Interviewer: The binder covers a largely hydrophobic patch of helix and loop, edged with polar residues, on the metallopeptidase ImmA from Bacillota.

The target sequence is: MDIKKDVEHLIGSHNTNNPFIIANNLNIILIYSDMKNTLGFFNKYKRSKFIHLNNKIPDNLKNFVCAHELGHAIRHADMNTPFLKSHTLFSTDKIEREANTFAVELLMPDSLVKKSECSIYLLAMALGIPGKLADLKK

The starting design, a 79-residue helical minibinder, is: GAEEIERILRENIAGLSPADQLDVRRFIRFLLRNPEFIQTMIQYLERFFAEGEPATPEERAVLRAVLRILRKIVELMNQ

Co-folded model of the target and the binder:
Amino acid sequence: MDIKKDVEHLIGSHNTNNPFIIANNLNIILIYSDMKNTLGFFNKYKRSKFIHLNNKIPDNLKNFVCAHELGHAIRHADMNTPFLKSHTLFSTDKIEREANTFAVELLMPDSLVKKSECSIYLLAMALGIPGKLADLKK
Amino acid sequence: GAEEIERILRENIAGLSPADQLDVRRFIRFLLRNPEFIQTMIQYLERFFAEGEPATPEERAVLRAVLRILRKIVELMNQ
């Protein structure tokens, strides 16, 4: 599984791990709206890619939701991708697990893990990653 | 300063295993060097406990200690 290598290349190419900046650099359109029971989703319409973010995402989770949908925009652009909901954050579905892995690798790069010297569990929480997903870090 | 932070750490980690005590000390040091993450961590932990997210008793003890320490550090910074 080469998700980490893709993410490392992406960070290097854009000189940031900020998913909002990377999405903007890739001409992915960020749409903010109120959504019932949904944190975010990705779709493609004609030649444009869209990341939809719920206005009500808790502040500590915004980076993770954006990074997850960016994972879909990069790796699953031509697939039917599910809506991200708070009760499905830990989905074992392959497409969702890949998007979660993408988000974890993007938000928690190896250099930051090494600098922290603490468990990745605590570091993930400080970065807005749901703690149970820290195990996706390679 | 540093003496007050050490007292806060000691008072709140004493019940943890030696490995968890070291982990908490390292994490607090990281947050003090990267203070932009402190409020994010406090908000996460407050939400974690309010929603009753699943965790082992050992994990809960570590997270409770971190929350108590960070609240005390923020209080100290506001003096």

How do they meet?

Designer: Binder helix 2 lies against the target loop from E117 to S119 and the leucines nearby. Helix 3 covers target M125 to L127 and reaches N60, while helix 4 also touches M125. All structures and binding effects here come from computation, not measurement.

Interviewer: What does L31->F do in binder helix 2?

Designer: It ranks far lower than the start. L31 only grazes target A126, and with phenylalanine the binder has no reliable placement. The ring may be too bulky here, though that faint contact explains little.

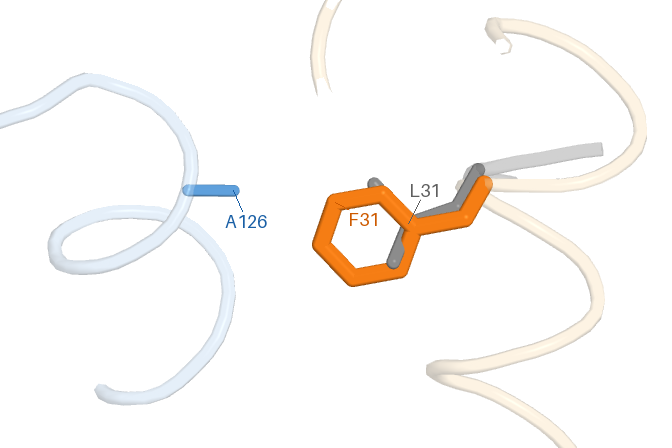
Binder L31->F beside target A126, with the old side chain gray, the new one orange and target residues blue. Only one of the repeated predictions is pictured each time, with dashes for its possible hydrogen bonds; a bond that most other predictions lack is treated as absent in the text.

Interviewer: And R26->P, F48->N and V66->M together?

Designer: That design ranks lower. Binder R26 originally rests against target E117 and C118, V66 brushes target L122, and F48 has no steady partner. The new arrangement is uncertain. Proline could disrupt helix 2, but its effect can't be separated from the others.

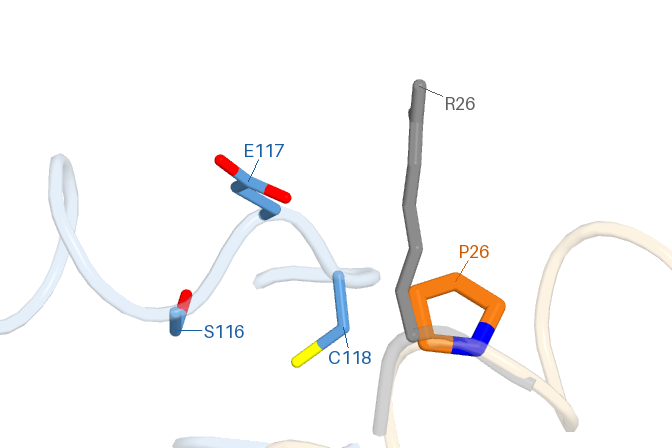
Binder R26->P with target S116, E117 and C118.

Interviewer: What about L63->E in helix 4?

Designer: It ranks higher and becomes the working design. Leucine lies against target M125. Glutamate keeps that contact and adds a hydrogen bond to target Y121, which may explain the gain. Binder Y44 also picks up contact with target N60.

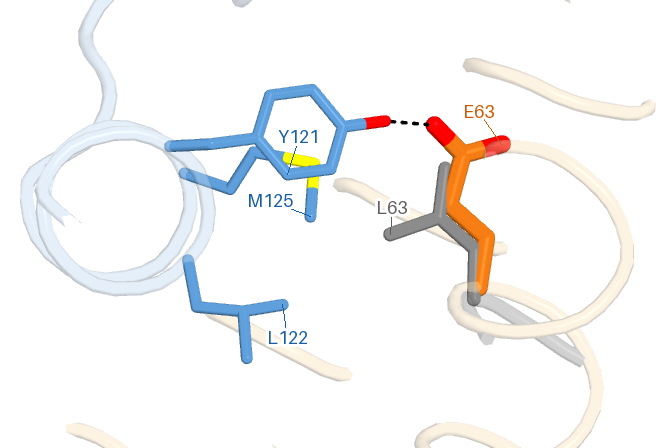
Binder L63->E with target Y121, L122 and M125.

Interviewer: How do D23->L, F27->I and R47->M fare?

Designer: By the model, that design is far less likely to bind. In the working design, D23 hydrogen-bonds to target S119, including its backbone, F27 covers target C118, L122 and A126, and R47 leans on target P58. The variant finds no clear position. Leucine's side chain can't make aspartate's hydrogen bonds, which is one possible cause.

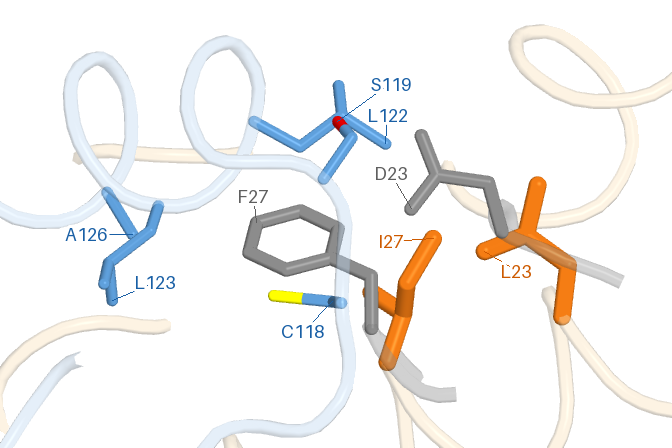
Binder F27->I and D23->L with target C118, S119, L122, L123 and A126.

Interviewer: Q43->M, in helix 3?

Designer: It ranks lower. Glutamine skims target D59 and N60, and methionine skims only D59. A polar side chain may suit this polar edge better, but such light contacts are thin evidence.

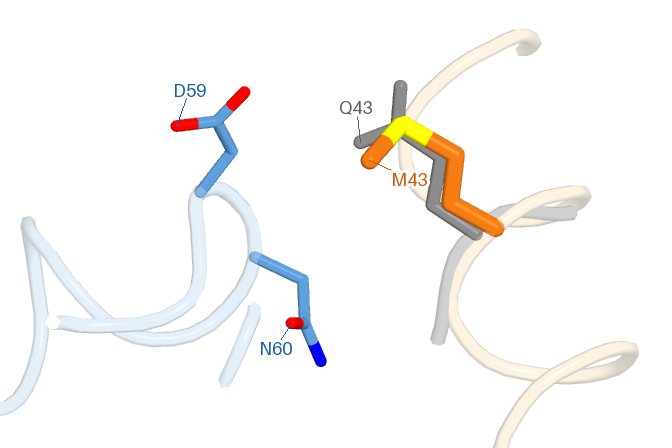
Binder Q43->M with target D59 and N60.

Interviewer: What happens with F30->Q?

Designer: The design ranks far lower. The ring of binder F30 sits against target L112, S116 and L123, and with glutamine the model can't settle on a complex. A polar amide is probably a poor partner for those leucines.

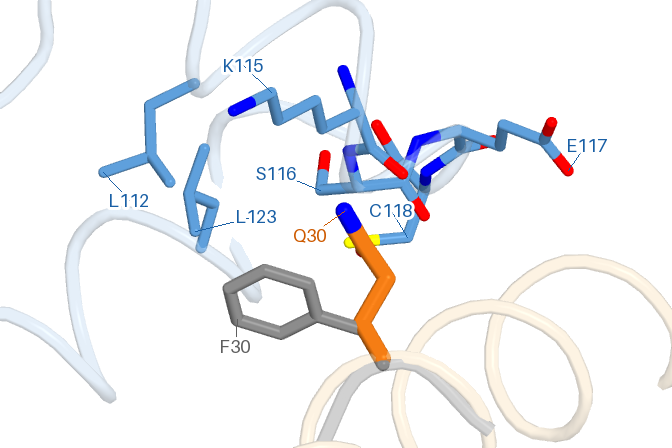
Binder F30->Q, laid onto the working design's pose, near target L112, S116 and L123.

Interviewer: And F30->S?

Designer: Far lower too, again without a dependable placement. Serine is too short to fill the ring's space. Since polar replacements of both sizes fare badly, this site appears to need hydrophobic bulk.

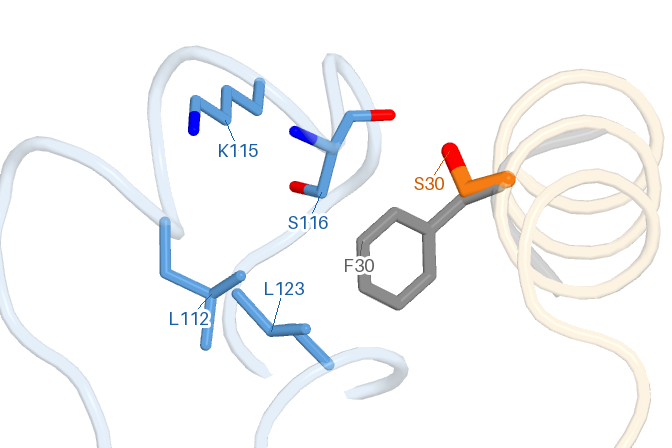
Binder F30->S, laid onto the working design's pose, with target L112, K115, S116 and L123.

Interviewer: What does D23->W do?

Designer: It makes binding far less likely, by the model, and the docking becomes uncertain. Aspartate's compact carboxylate accepts hydrogen bonds from target S119. Tryptophan can't replace those and may also crowd the loop.

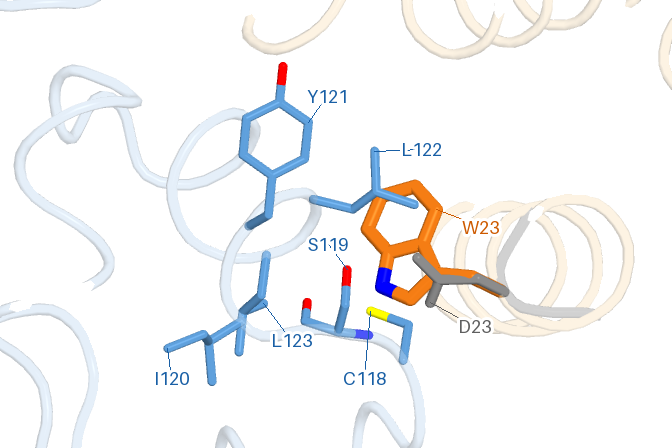
Binder D23->W, overlaid on the working design's pose, with target C118 through L123.

Interviewer: How about R47->Q?

Designer: This ranks higher, so Q47 joins E63 in the working design. Arginine presses on target P58, whereas glutamine only lightly meets P58 and N60. A shorter, neutral side chain may fit this edge better, though the contacts don't show why.

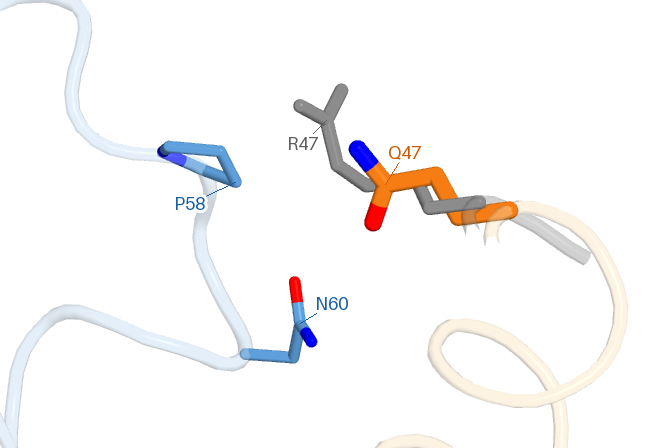
Binder R47->Q with target P58 and N60.

Interviewer: And M41->F with E59->Q?

Designer: The pair ranks higher, and both carry forward. Binder M41 contacts target M125 and A126, and phenylalanine keeps these while reaching L122. Binder position 59 has no steady contact before or after. Broader hydrophobic coverage is a plausible reason, but removing a charge could matter too.

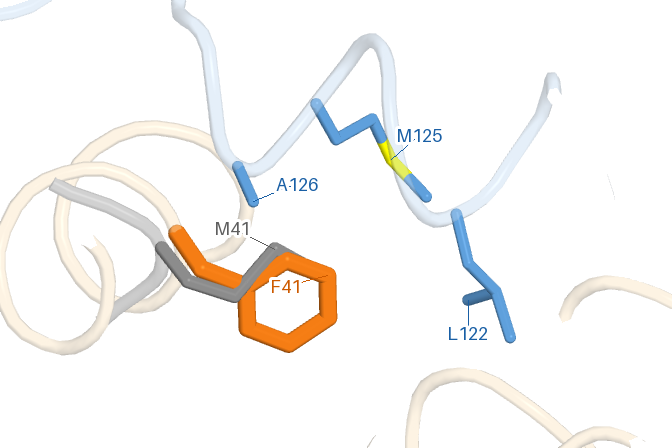
Binder M41->F with target L122, M125 and A126.

Interviewer: What comes of A14->P, T40->S and L76->M?

Designer: Together they rank lower. Binder T40 nestles against target N60 and A126, while serine instead hydrogen-bonds to the A126 backbone. A hydrogen bond that binder Q47 now makes to target N60 in the working design is lost. Binder positions 14, in a loop, and 76, in helix 4, have no steady target contact either way. No single mutation can be blamed.

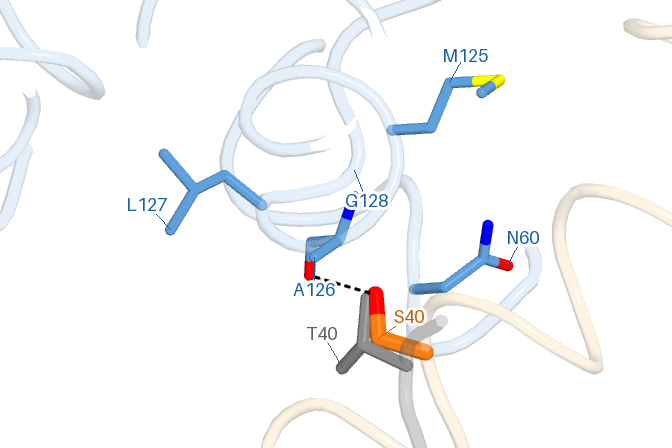
Binder T40->S with target N60 and M125 through G128.

Interviewer: And R29->A, L31->Q and Q47->D?

Designer: The model finds that design far less likely to bind and can't place it with confidence. Alanine removes binder R29's salt bridge to target E117. Glutamine puts a polar group where L31 grazes target A126, and aspartate shortens and charges the side chain that bonds to target N60. Any of these could contribute.

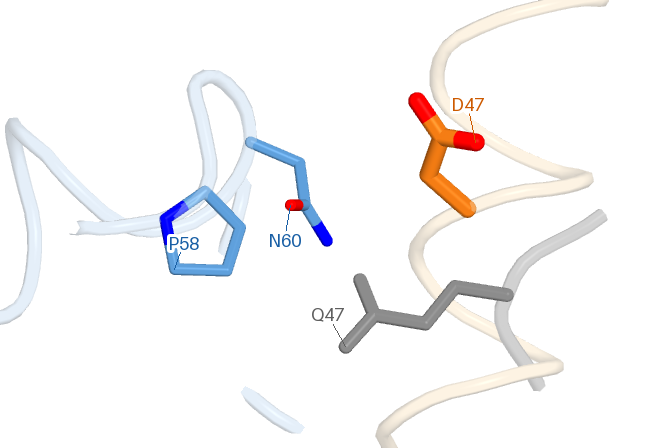
Binder Q47->D with target P58 and N60.

Interviewer: What about F27->G, T40->S and E63->L?

Designer: That combination ranks higher and becomes the working design. Glycine gives up the ring's packing against target C118, L122 and A126, leaving faint contact with C118 and L122. Binder S40 only brushes target N60. Binder E63 by now hardly touches target M125, and the restored leucine lies against both Y121 and M125.

Elsewhere, binder Y44 trades target P130 for N60, binder F48 gains target M125, and binder V66 replaces V62 against target L122. Binder Q47 loses its hydrogen bond to target N60. Removing the ring may let the helices resettle, but the credit belongs to the whole set.

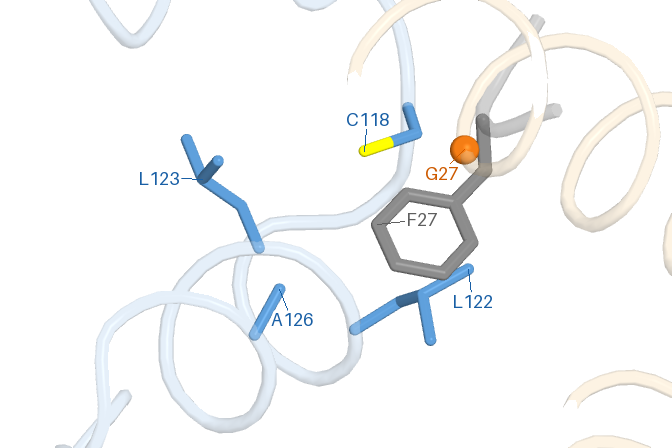
Binder F27->G with target C118, L122, L123 and A126.

Interviewer: What does Q59->E do?

Designer: This reversal ranks far lower. Binder Q59 now rests against target Y121, and glutamate holds no steady contact. Binder L63 also loses target Y121, and binder V66 loses target L122. A charge here seems to unsettle helix 4's packing in this arrangement.

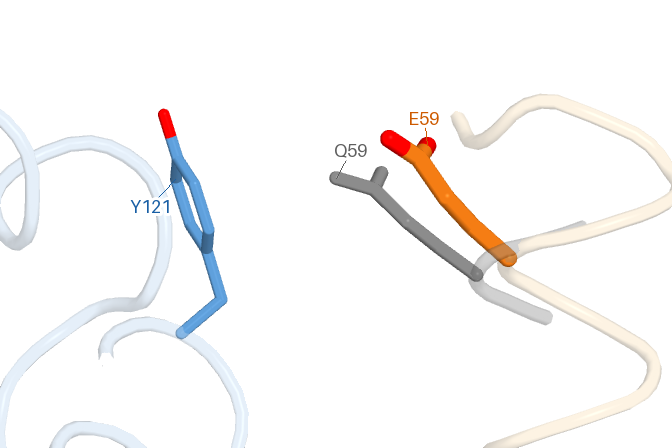
Binder Q59->E with target Y121.

Interviewer: And D23->I with F41->D?

Designer: Binding is far less likely, by the model, and no trustworthy pose emerges. Isoleucine can't supply the side-chain hydrogen bonds to target S119, and aspartate brings a charge to hydrophobic target L122, M125 and A126. Both look mismatched, though their shares are unknown.

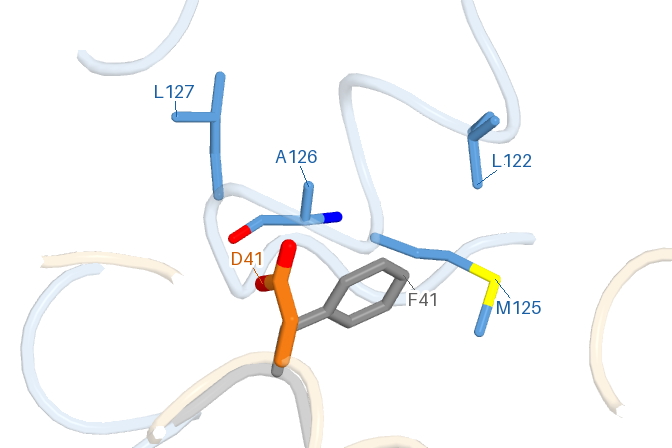
Binder F41->D, laid onto the working design's pose, with target L122, M125, A126 and L127.

Interviewer: How does E36->Q fare?

Designer: It ranks about level, and the working design keeps E36. Neither side chain at this helix 3 position has a steady target contact, which may be why the charge matters little.

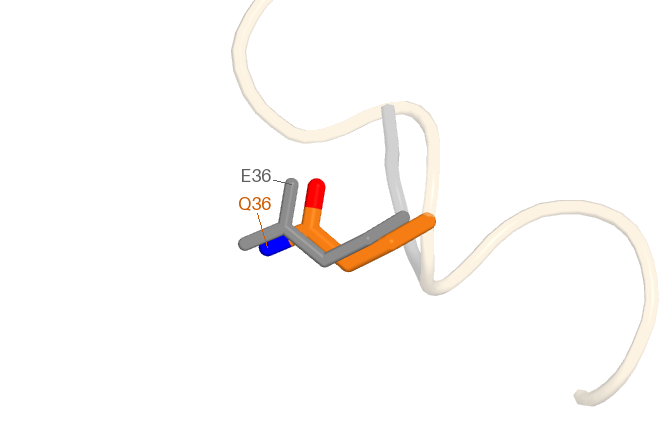
Binder E36->Q, with no target residue near enough to draw.

Interviewer: Which design is best overall?

Designer: The one carrying F27->G, T40->S, M41->F, R47->Q and E59->Q, with position 63 back to leucine. It ranks far higher than the start, and its interface is predicted with confidence.

Its sequence is: GAEEIERILRENIAGLSPADQLDVRRGIRFLLRNPEFIQSFIQYLEQFFAEGEPATPEQRAVLRAVLRILRKIVELMNQ

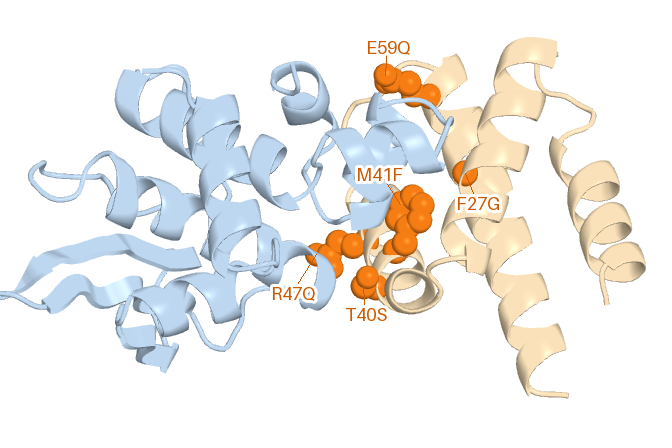
The final complex, with the target pale blue, the binder pale orange and side chains that differ from the start as orange spheres.

Interviewer: What does this target want from a binder?

Designer: The predictions favor hydrophobic coverage with well-placed polar groups beside it. On binder helix 2, that means an aspartate at 23 to hydrogen-bond with target S119, and a large hydrophobic side chain at 30 against target L112 and L123. The best design also keeps R26 against the target loop and R29 paired with target E117, though neither is changed alone.

On helix 3, aromatic F37, F41, Y44 and F48 together cover target L122 and M125 to L127. On helix 4, neutral Q59 and hydrophobic L63 meet target Y121, while V66 meets target L122.

The predictions disfavor polar residues at binder position 30, tryptophan and probably other hydrophobic residues at 23, phenylalanine at 31, methionine at 43 and, in the final arrangement, glutamate at 59. They don't require a ring at 27, at least alongside S40 and L63, so even a well-packed residue can be dispensable.